The target is CASP2 and RIPK1 domain containing adaptor with death domain.

Target sequence: MDARDKQVLRSLRLVLCSEVLVEGLIIQYLYQEGILTENHLQEIKSQATSHRKTMMLLDILPTRGPKAFQTFLDSLQEFPWVRDNLERKRKEMMAENPGRIIRLEEPNSLPRCKICCVQTIQERWLSSLL

Starting minibinder sequence: NLLLIITLIMIAMYYMREMERLIRELHRAADRGESAERLREIRRDIRETYRMLRMYQRMAARAVRAQ

Here is the predicted structure of the unmutated complex.
Amino acid sequence: MDARDKQVLRSLRLVLCSEVLVEGLIIQYLYQEGILTENHLQEIKSQATSHRKTMMLLDILPTRGPKAFQTFLDSLQEFPWVRDNLERKRKEMMAENPGRIIRLEEPNSLPRCKICCVQTIQERWLSSLL
Amino acid sequence: NLLLIITLIMIAMYYMREMERLIRELHRAADRGESAERLREIRRDIRETYRMLRMYQRMAARAVRAQ
């Protein structure tokens, strides 16, 4: 997996853990396409919660070759909001210099994309109307 | 039209909150071991809610550009 795609997964890790259910079609498709091994399936299935299953998958995927990211995108047919978010972030990373220094801030500064933007727009508009 | 734009944004925010609620329910249902049929129903509801959210977001963006 190339460095830009690894960074996309890192930047959206919390979103993926909270918004995706990987047991079922996702991990079976990744197995069918040769990204996951039988041992990987057993390790993922053995995790106690859906969040931990997703965390394990995200630890494995970066090690699974150049097709792993696109194959993961292709597995997200039942999670189009996640697929759209990953594709958007990937396009953003391709437009930026990969060597650009990104200050890693406190965990409580994680981006909240559209909700944060919408709330800010609403507040400014309400103020300007009054 | 400012009232239209505010209304569209408020509708989009409603669907965003519905998506968050349904995603939480999906994970709770999966962790409780609920049926595959039930999980498919919740995922279908999330997909429909996402379509609505995107529709209102696009309408709001068009309304802003028409200003």

All structures and outcomes are computed rather than measured, each effect coming from a comparison of predicted interfaces.

## Glutamine at position 13

The binder first receives glutamine in place of Met13, and its predicted affinity holds steady. Methionine only grazes the target's Gln122, and glutamine grazes Gln122 and Leu126. New contacts elsewhere, including a hydrogen bond from binder Gln57 to target Gln122, bring no net benefit, so the starting design remains the reference, the best design so far.

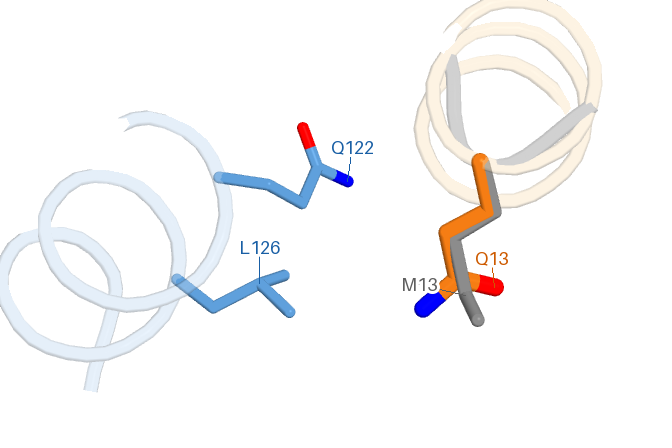
Glutamine (orange) in place of Met13 (gray), with target Gln122 and Leu126 (blue). These views use one predicted model apiece and draw its polar contacts as dashes; the text goes by what most predictions agree on, which may be fewer bonds.

## Glutamine at position 16

With glutamine in place of Met16, modelled binding moves neither up nor down. Methionine has no stable partner, whereas the amide hydrogen-bonds to the backbone of target Val118 and lies against Val118 and Gln122. The new bond may only repay the cost of taking the amide out of water.

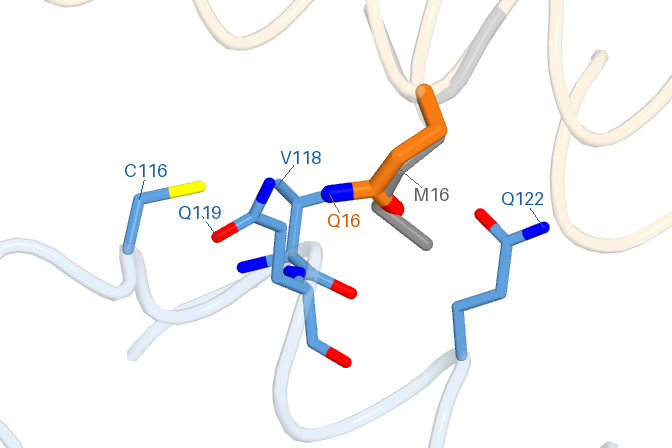
Glutamine in place of Met16, with target Cys116, Val118, Gln119 and Gln122.

## Tryptophan at position 6

The model suggests that tryptophan in place of Ile6 leaves affinity where it was. Isoleucine rests on the target's Trp125, while the larger ring finds no lasting contact, which implies that this packing contributes little.

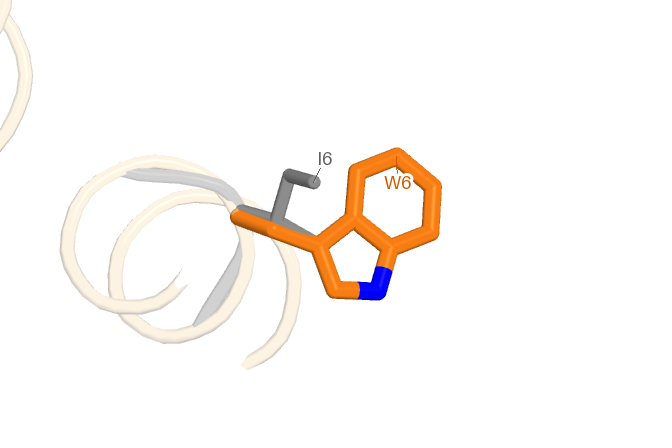
Tryptophan in place of the binder's Ile6.

## Asparagine at position 9

The binder is modified with asparagine in place of Ile9, and its predicted affinity is essentially unchanged. Packing against target Gln122 and Trp125 gives way to glancing contact with Ile121 and Trp125. The binder shifts, and its Arg54 loses a salt bridge to target Asp84, yet neither loss appears decisive.

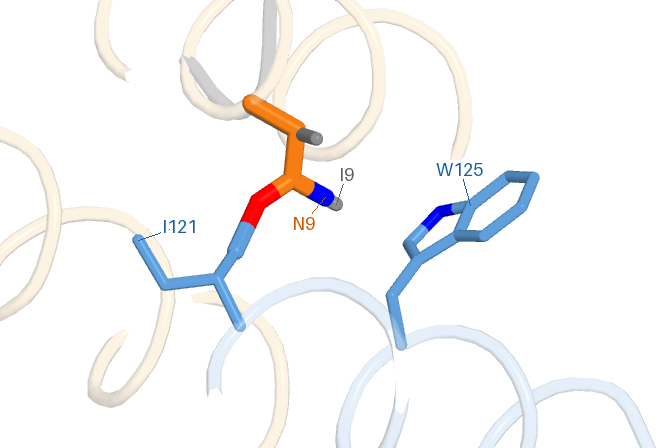
Asparagine in place of Ile9, with target Ile121 and Trp125.

## Isoleucine at position 50

Per the model, binding with isoleucine in place of Tyr50 falls below that of the reference. Tyrosine lies against the target's Pro80 and Trp81 and hydrogen-bonds to Asp84. The variant cannot be placed reliably, but a short, branched side chain plausibly lacks both the flat surface and the polar tip that this site favors.

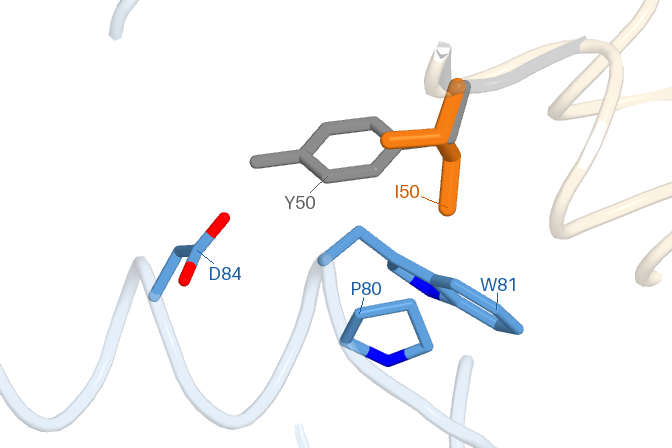
Isoleucine in place of Tyr50, overlaid on the reference pose with target Pro80, Trp81 and Asp84.

## Valine at position 2

Valine in place of Leu2 is predicted to leave affinity much as before. Leucine only brushes the target's Trp125, so little is at stake when the shorter valine loses touch with it.

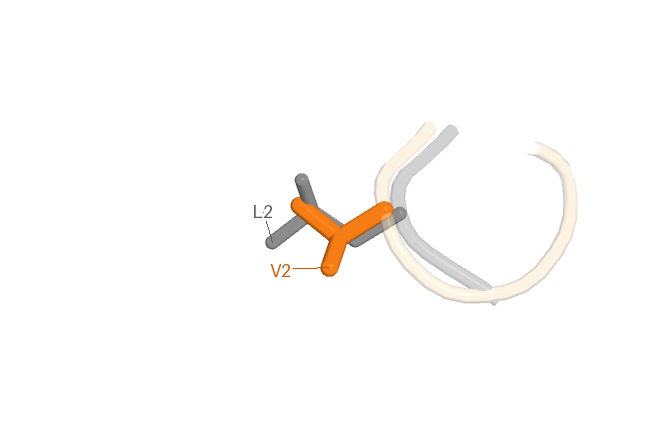
Valine in place of the binder's Leu2.

## Valine at position 5

This variant carries valine in place of Ile5, and its computed affinity stays level. Neither side chain engages the target consistently. Binder Arg43 stops packing against target Glu78, at no evident cost.

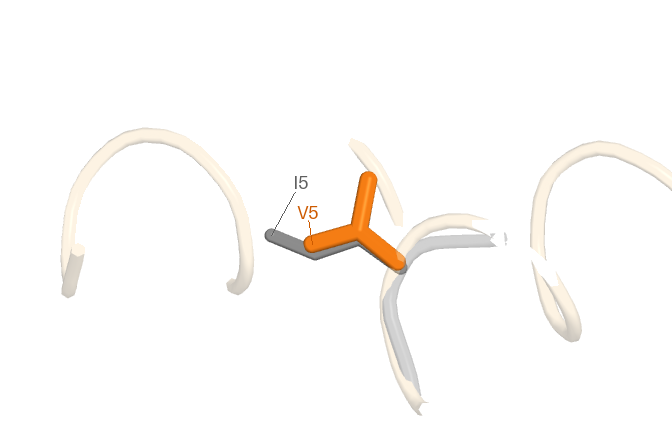
Valine in place of the binder's Ile5.

## Methionine at position 50

With methionine in place of Tyr50, modelled binding moves downward. No dependable pose emerges to succeed the one in which tyrosine meets target Pro80, Trp81 and Asp84. Methionine is flexible and nonpolar but has neither ring nor hydroxyl, so hydrophobicity alone seems insufficient here.

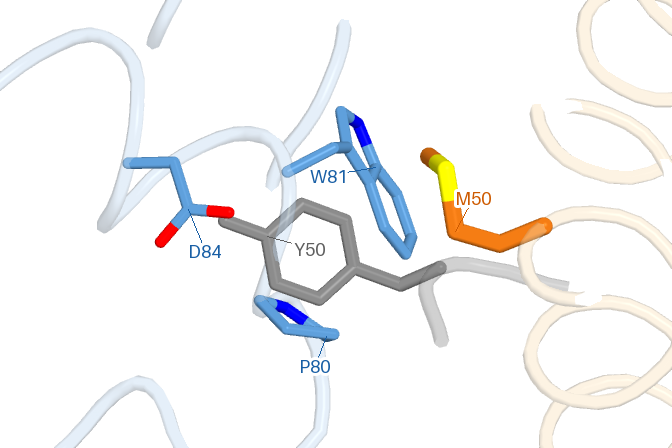
Methionine in place of Tyr50, with target Pro80, Trp81 and Asp84.

## Glutamate at position 19

The model suggests that glutamate in place of Met19 leaves affinity lower than before. From the binder's first helix, methionine contacts the target's Trp81. The variant's placement is uncertain, but burying a carboxylate against that largely nonpolar ring would probably be costly.

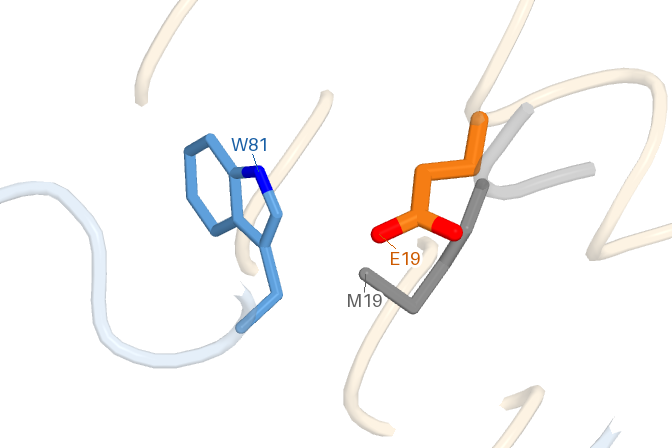
Glutamate in place of Met19, with target Trp81.

## Valine at position 6

The binder takes valine in place of Ile6, and its predicted affinity holds. Contact with target Trp125 disappears, as it does with tryptophan. That both a smaller and a larger residue give it up without penalty suggests it is dispensable.

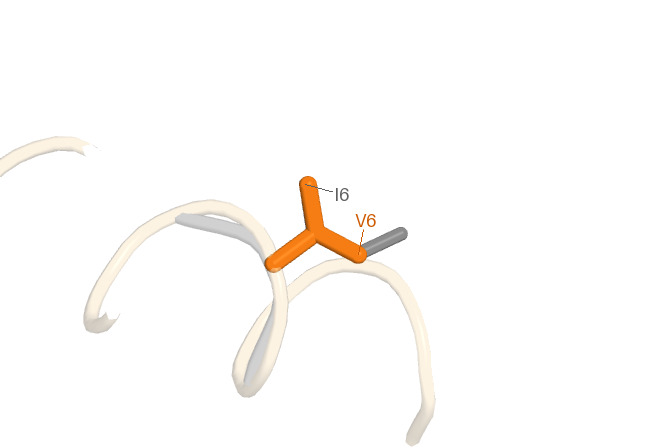
Valine in place of the binder's Ile6.

## Tyrosine at position 57

Per the model, binding with tyrosine in place of Gln57 neither rises nor falls. Neither residue holds a steady contact with the target. As the pose shifts, binder His27 gains packing against target Leu21 and binder Arg47 loses it against target Glu78. The starting design is still the reference.

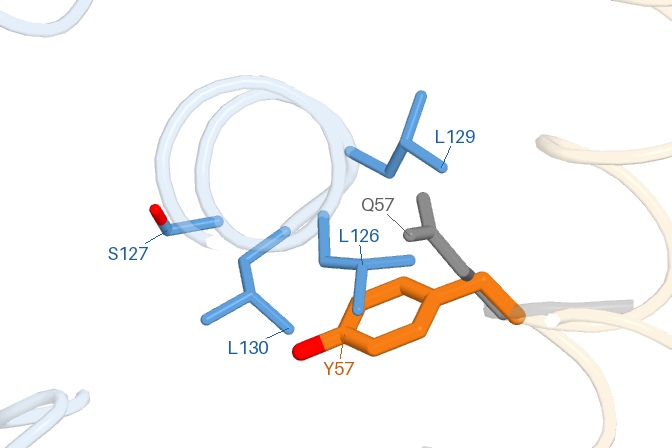
Tyrosine in place of Gln57, with target Leu126, Ser127, Leu129 and Leu130.

## Leucine at position 23

The model suggests that leucine in place of Ile23 leaves affinity higher than before, and this variant becomes the reference. Both isomers sit against the target's Glu19 and Trp81, but the binder resettles. Its His27 gains a hydrogen bond to the backbone of target Val20, while its Arg43 and Arg47 shed some packing along target Glu78 to Pro80. Moving the side-chain branch away from the backbone may let the first helix seat more favorably.

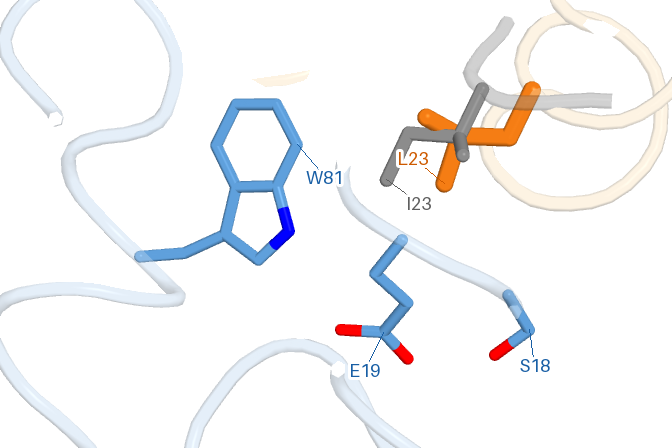
Leucine in place of Ile23, with target Ser18, Glu19 and Trp81.

## Arginine at position 50

The new reference is modified with arginine in place of Tyr50, and its predicted affinity falls sharply. Tyrosine here covers target Pro80 and Trp81, whereas the arginine variant yields no trustworthy pose. Arginine offers length and hydrogen-bond donors, but it is charged and, like isoleucine and methionine, lacks the aromatic ring that this patch seems to prefer.

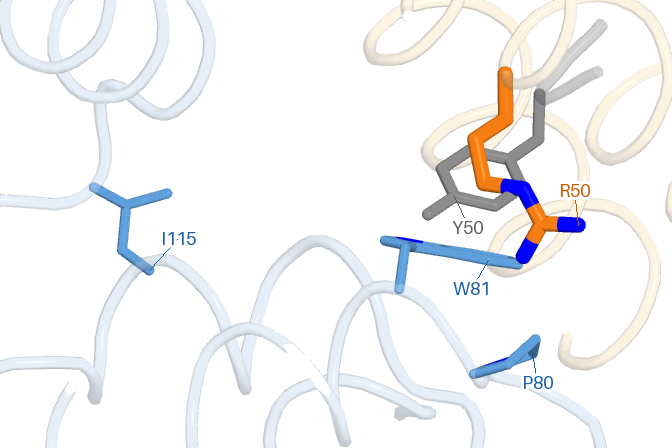
Arginine in place of Tyr50, with target Pro80, Trp81 and Ile115.

## Glutamine at position 53

With glutamine in place of Leu53, computed binding stays level with the reference. A faint contact with target Ile115 vanishes and the pose shifts. Binder Arg43 and Arg47 regain target Phe79 and Pro80, while binder His27 exchanges its bond to target Val20 for packing against His51, changes that may offset one another.

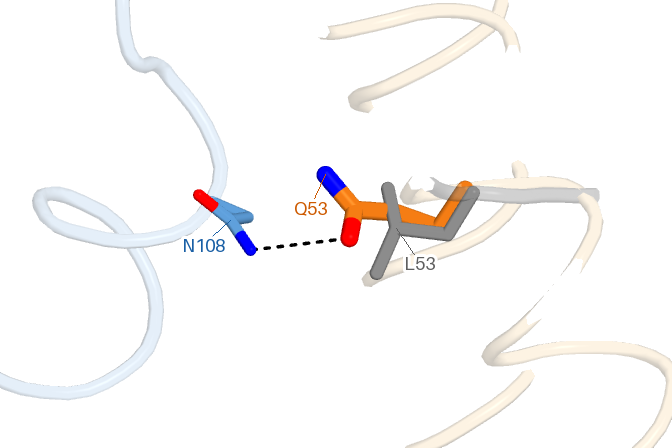
Glutamine in place of Leu53, with target Asn108.

## Asparagine at position 30

Asparagine in place of Ala30 is predicted to leave affinity lower. Alanine's methyl group fits against target Leu21, whereas asparagine only skims Leu21 and Ser50. The binder shifts, its Leu26 leaves target Leu21, and its His27 loses hydrogen bonds to target Val20 and Ser50. The larger, polar residue appears to unseat this stretch of helix, despite new packing elsewhere.

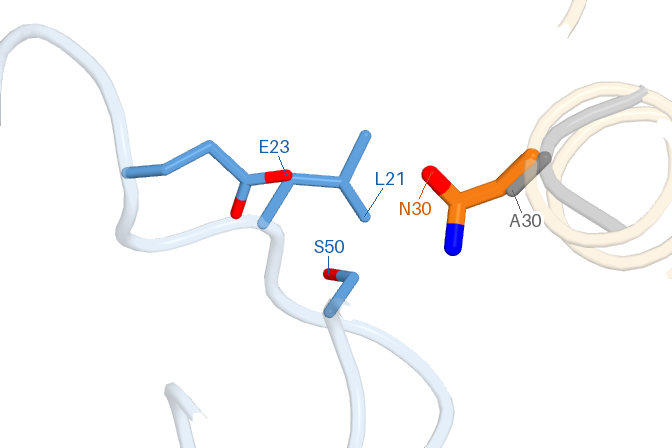
Asparagine in place of Ala30, with target Leu21, Glu23 and Ser50.

## Methionine at position 26

The binder receives methionine in place of Leu26, and its predicted affinity rises markedly. Leucine contacts only the target's Leu21, while methionine reaches Val20, Leu21 and Phe79, probably because its unbranched, flexible chain can span the nonpolar residues of two loops. In the adjusted pose, binder His27 bonds to the backbone of target Cys17 instead of Val20, and binder Ile9 and Met16 meet target Leu129 and Gln122, respectively. This variant, carrying Leu23 and Met26, becomes the reference.

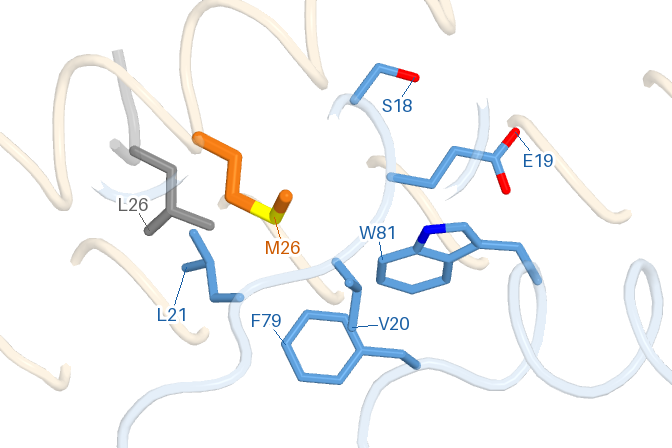
Methionine in place of Leu26, with target residues including Val20, Leu21 and Phe79.

## Methionine at position 60

Per the model, binding with methionine in place of Ala60 moves in neither direction, and the mutation is not kept. The longer side chain retains target Trp125 and adds Gln122. However, binder Ala12 and Met16 lose Trp125, and binder Tyr50 loses a hydrogen bond to target Arg88, perhaps cancelling the gain.

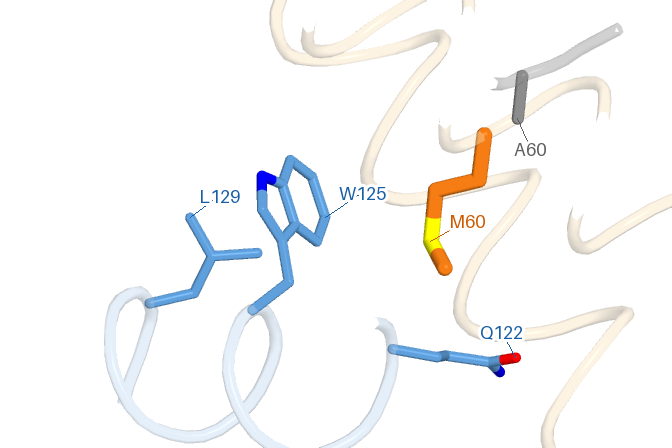
Methionine in place of Ala60, with target Gln122, Trp125 and Leu129.

## Tryptophan at position 30

The model suggests that tryptophan in place of Ala30 leaves affinity far lower than before. The ring keeps alanine's contact with target Leu21 and adds Glu23 and Ser50, so the contacts alone do not explain the drop. Together with the asparagine variant, it points to a close approach that suits a small side chain.

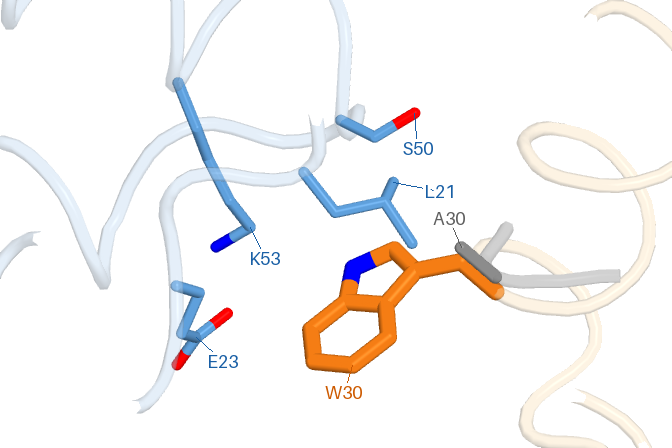
Tryptophan in place of Ala30, with target Leu21, Glu23, Ser50 and Lys53.

## Isoleucine at position 23

The binder is given isoleucine in place of Leu23, restoring the starting residue, and its predicted affinity falls steeply. Either isomer contacts target Glu19, so the cause seems indirect. Binder His27 loses its bond to the backbone of target Cys17, and binder Arg43 loses its packing and salt bridge with target Glu78. New contacts with target Val118 and Gln119 apparently do not compensate, and Leu23 is retained.

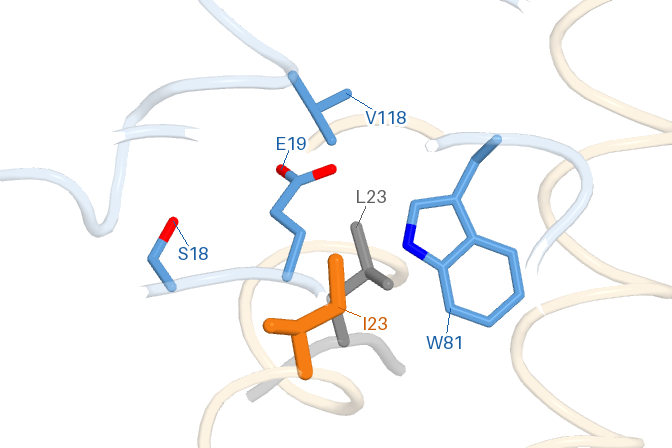
Isoleucine in place of Leu23, with target Ser18, Glu19, Trp81 and Val118.

## What the predictions favor

The best design has leucine in place of Ile23 and methionine in place of Leu26. Its interface is modelled with confidence, and it is predicted to bind far better than the starting design.

Final sequence: NLLLIITLIMIAMYYMREMERLLREMHRAADRGESAERLREIRRDIRETYRMLRMYQRMAARAVRAQ

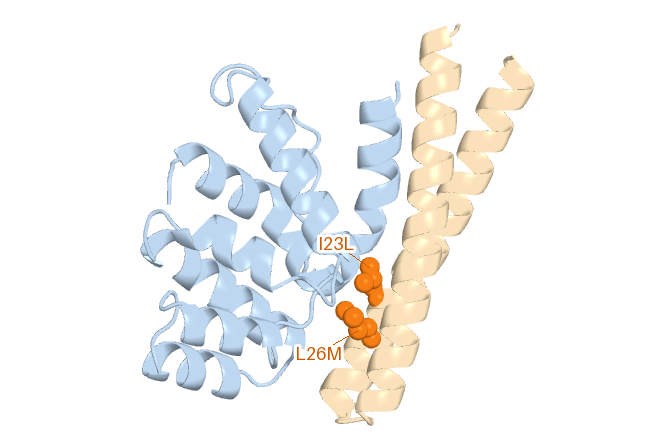
The final complex, with the target pale blue, the binder pale orange, and the binder's Leu23 and Met26 side chains as orange spheres.

The predictions favor a binder that fits closely against target Cys17 to Leu21 and the patch around Phe79 and Trp81. On the binder's first helix, this means leucine rather than isoleucine at 23, a flexible, nonpolar methionine at 26, and a small alanine at 30, avoiding asparagine and especially tryptophan there. Position 19, beside target Trp81, prefers methionine to a negative charge. On the second helix, position 50 calls for tyrosine, whose ring meets target Trp81 and whose hydroxyl can bond to Asp84 and Arg88; every aliphatic or charged replacement tried fares worse.

Binder His27, Asp31 and Arg43 supply polar contacts around this core and seem worth preserving, although no variant tests them directly. By contrast, the mutations tried at binder positions 2, 5, 6, 9, 13, 16, 53, 57 and 60, many facing the target helix that bears Trp125, make little predicted difference. Extra contacts there appear to count for less than side-chain shape at the core.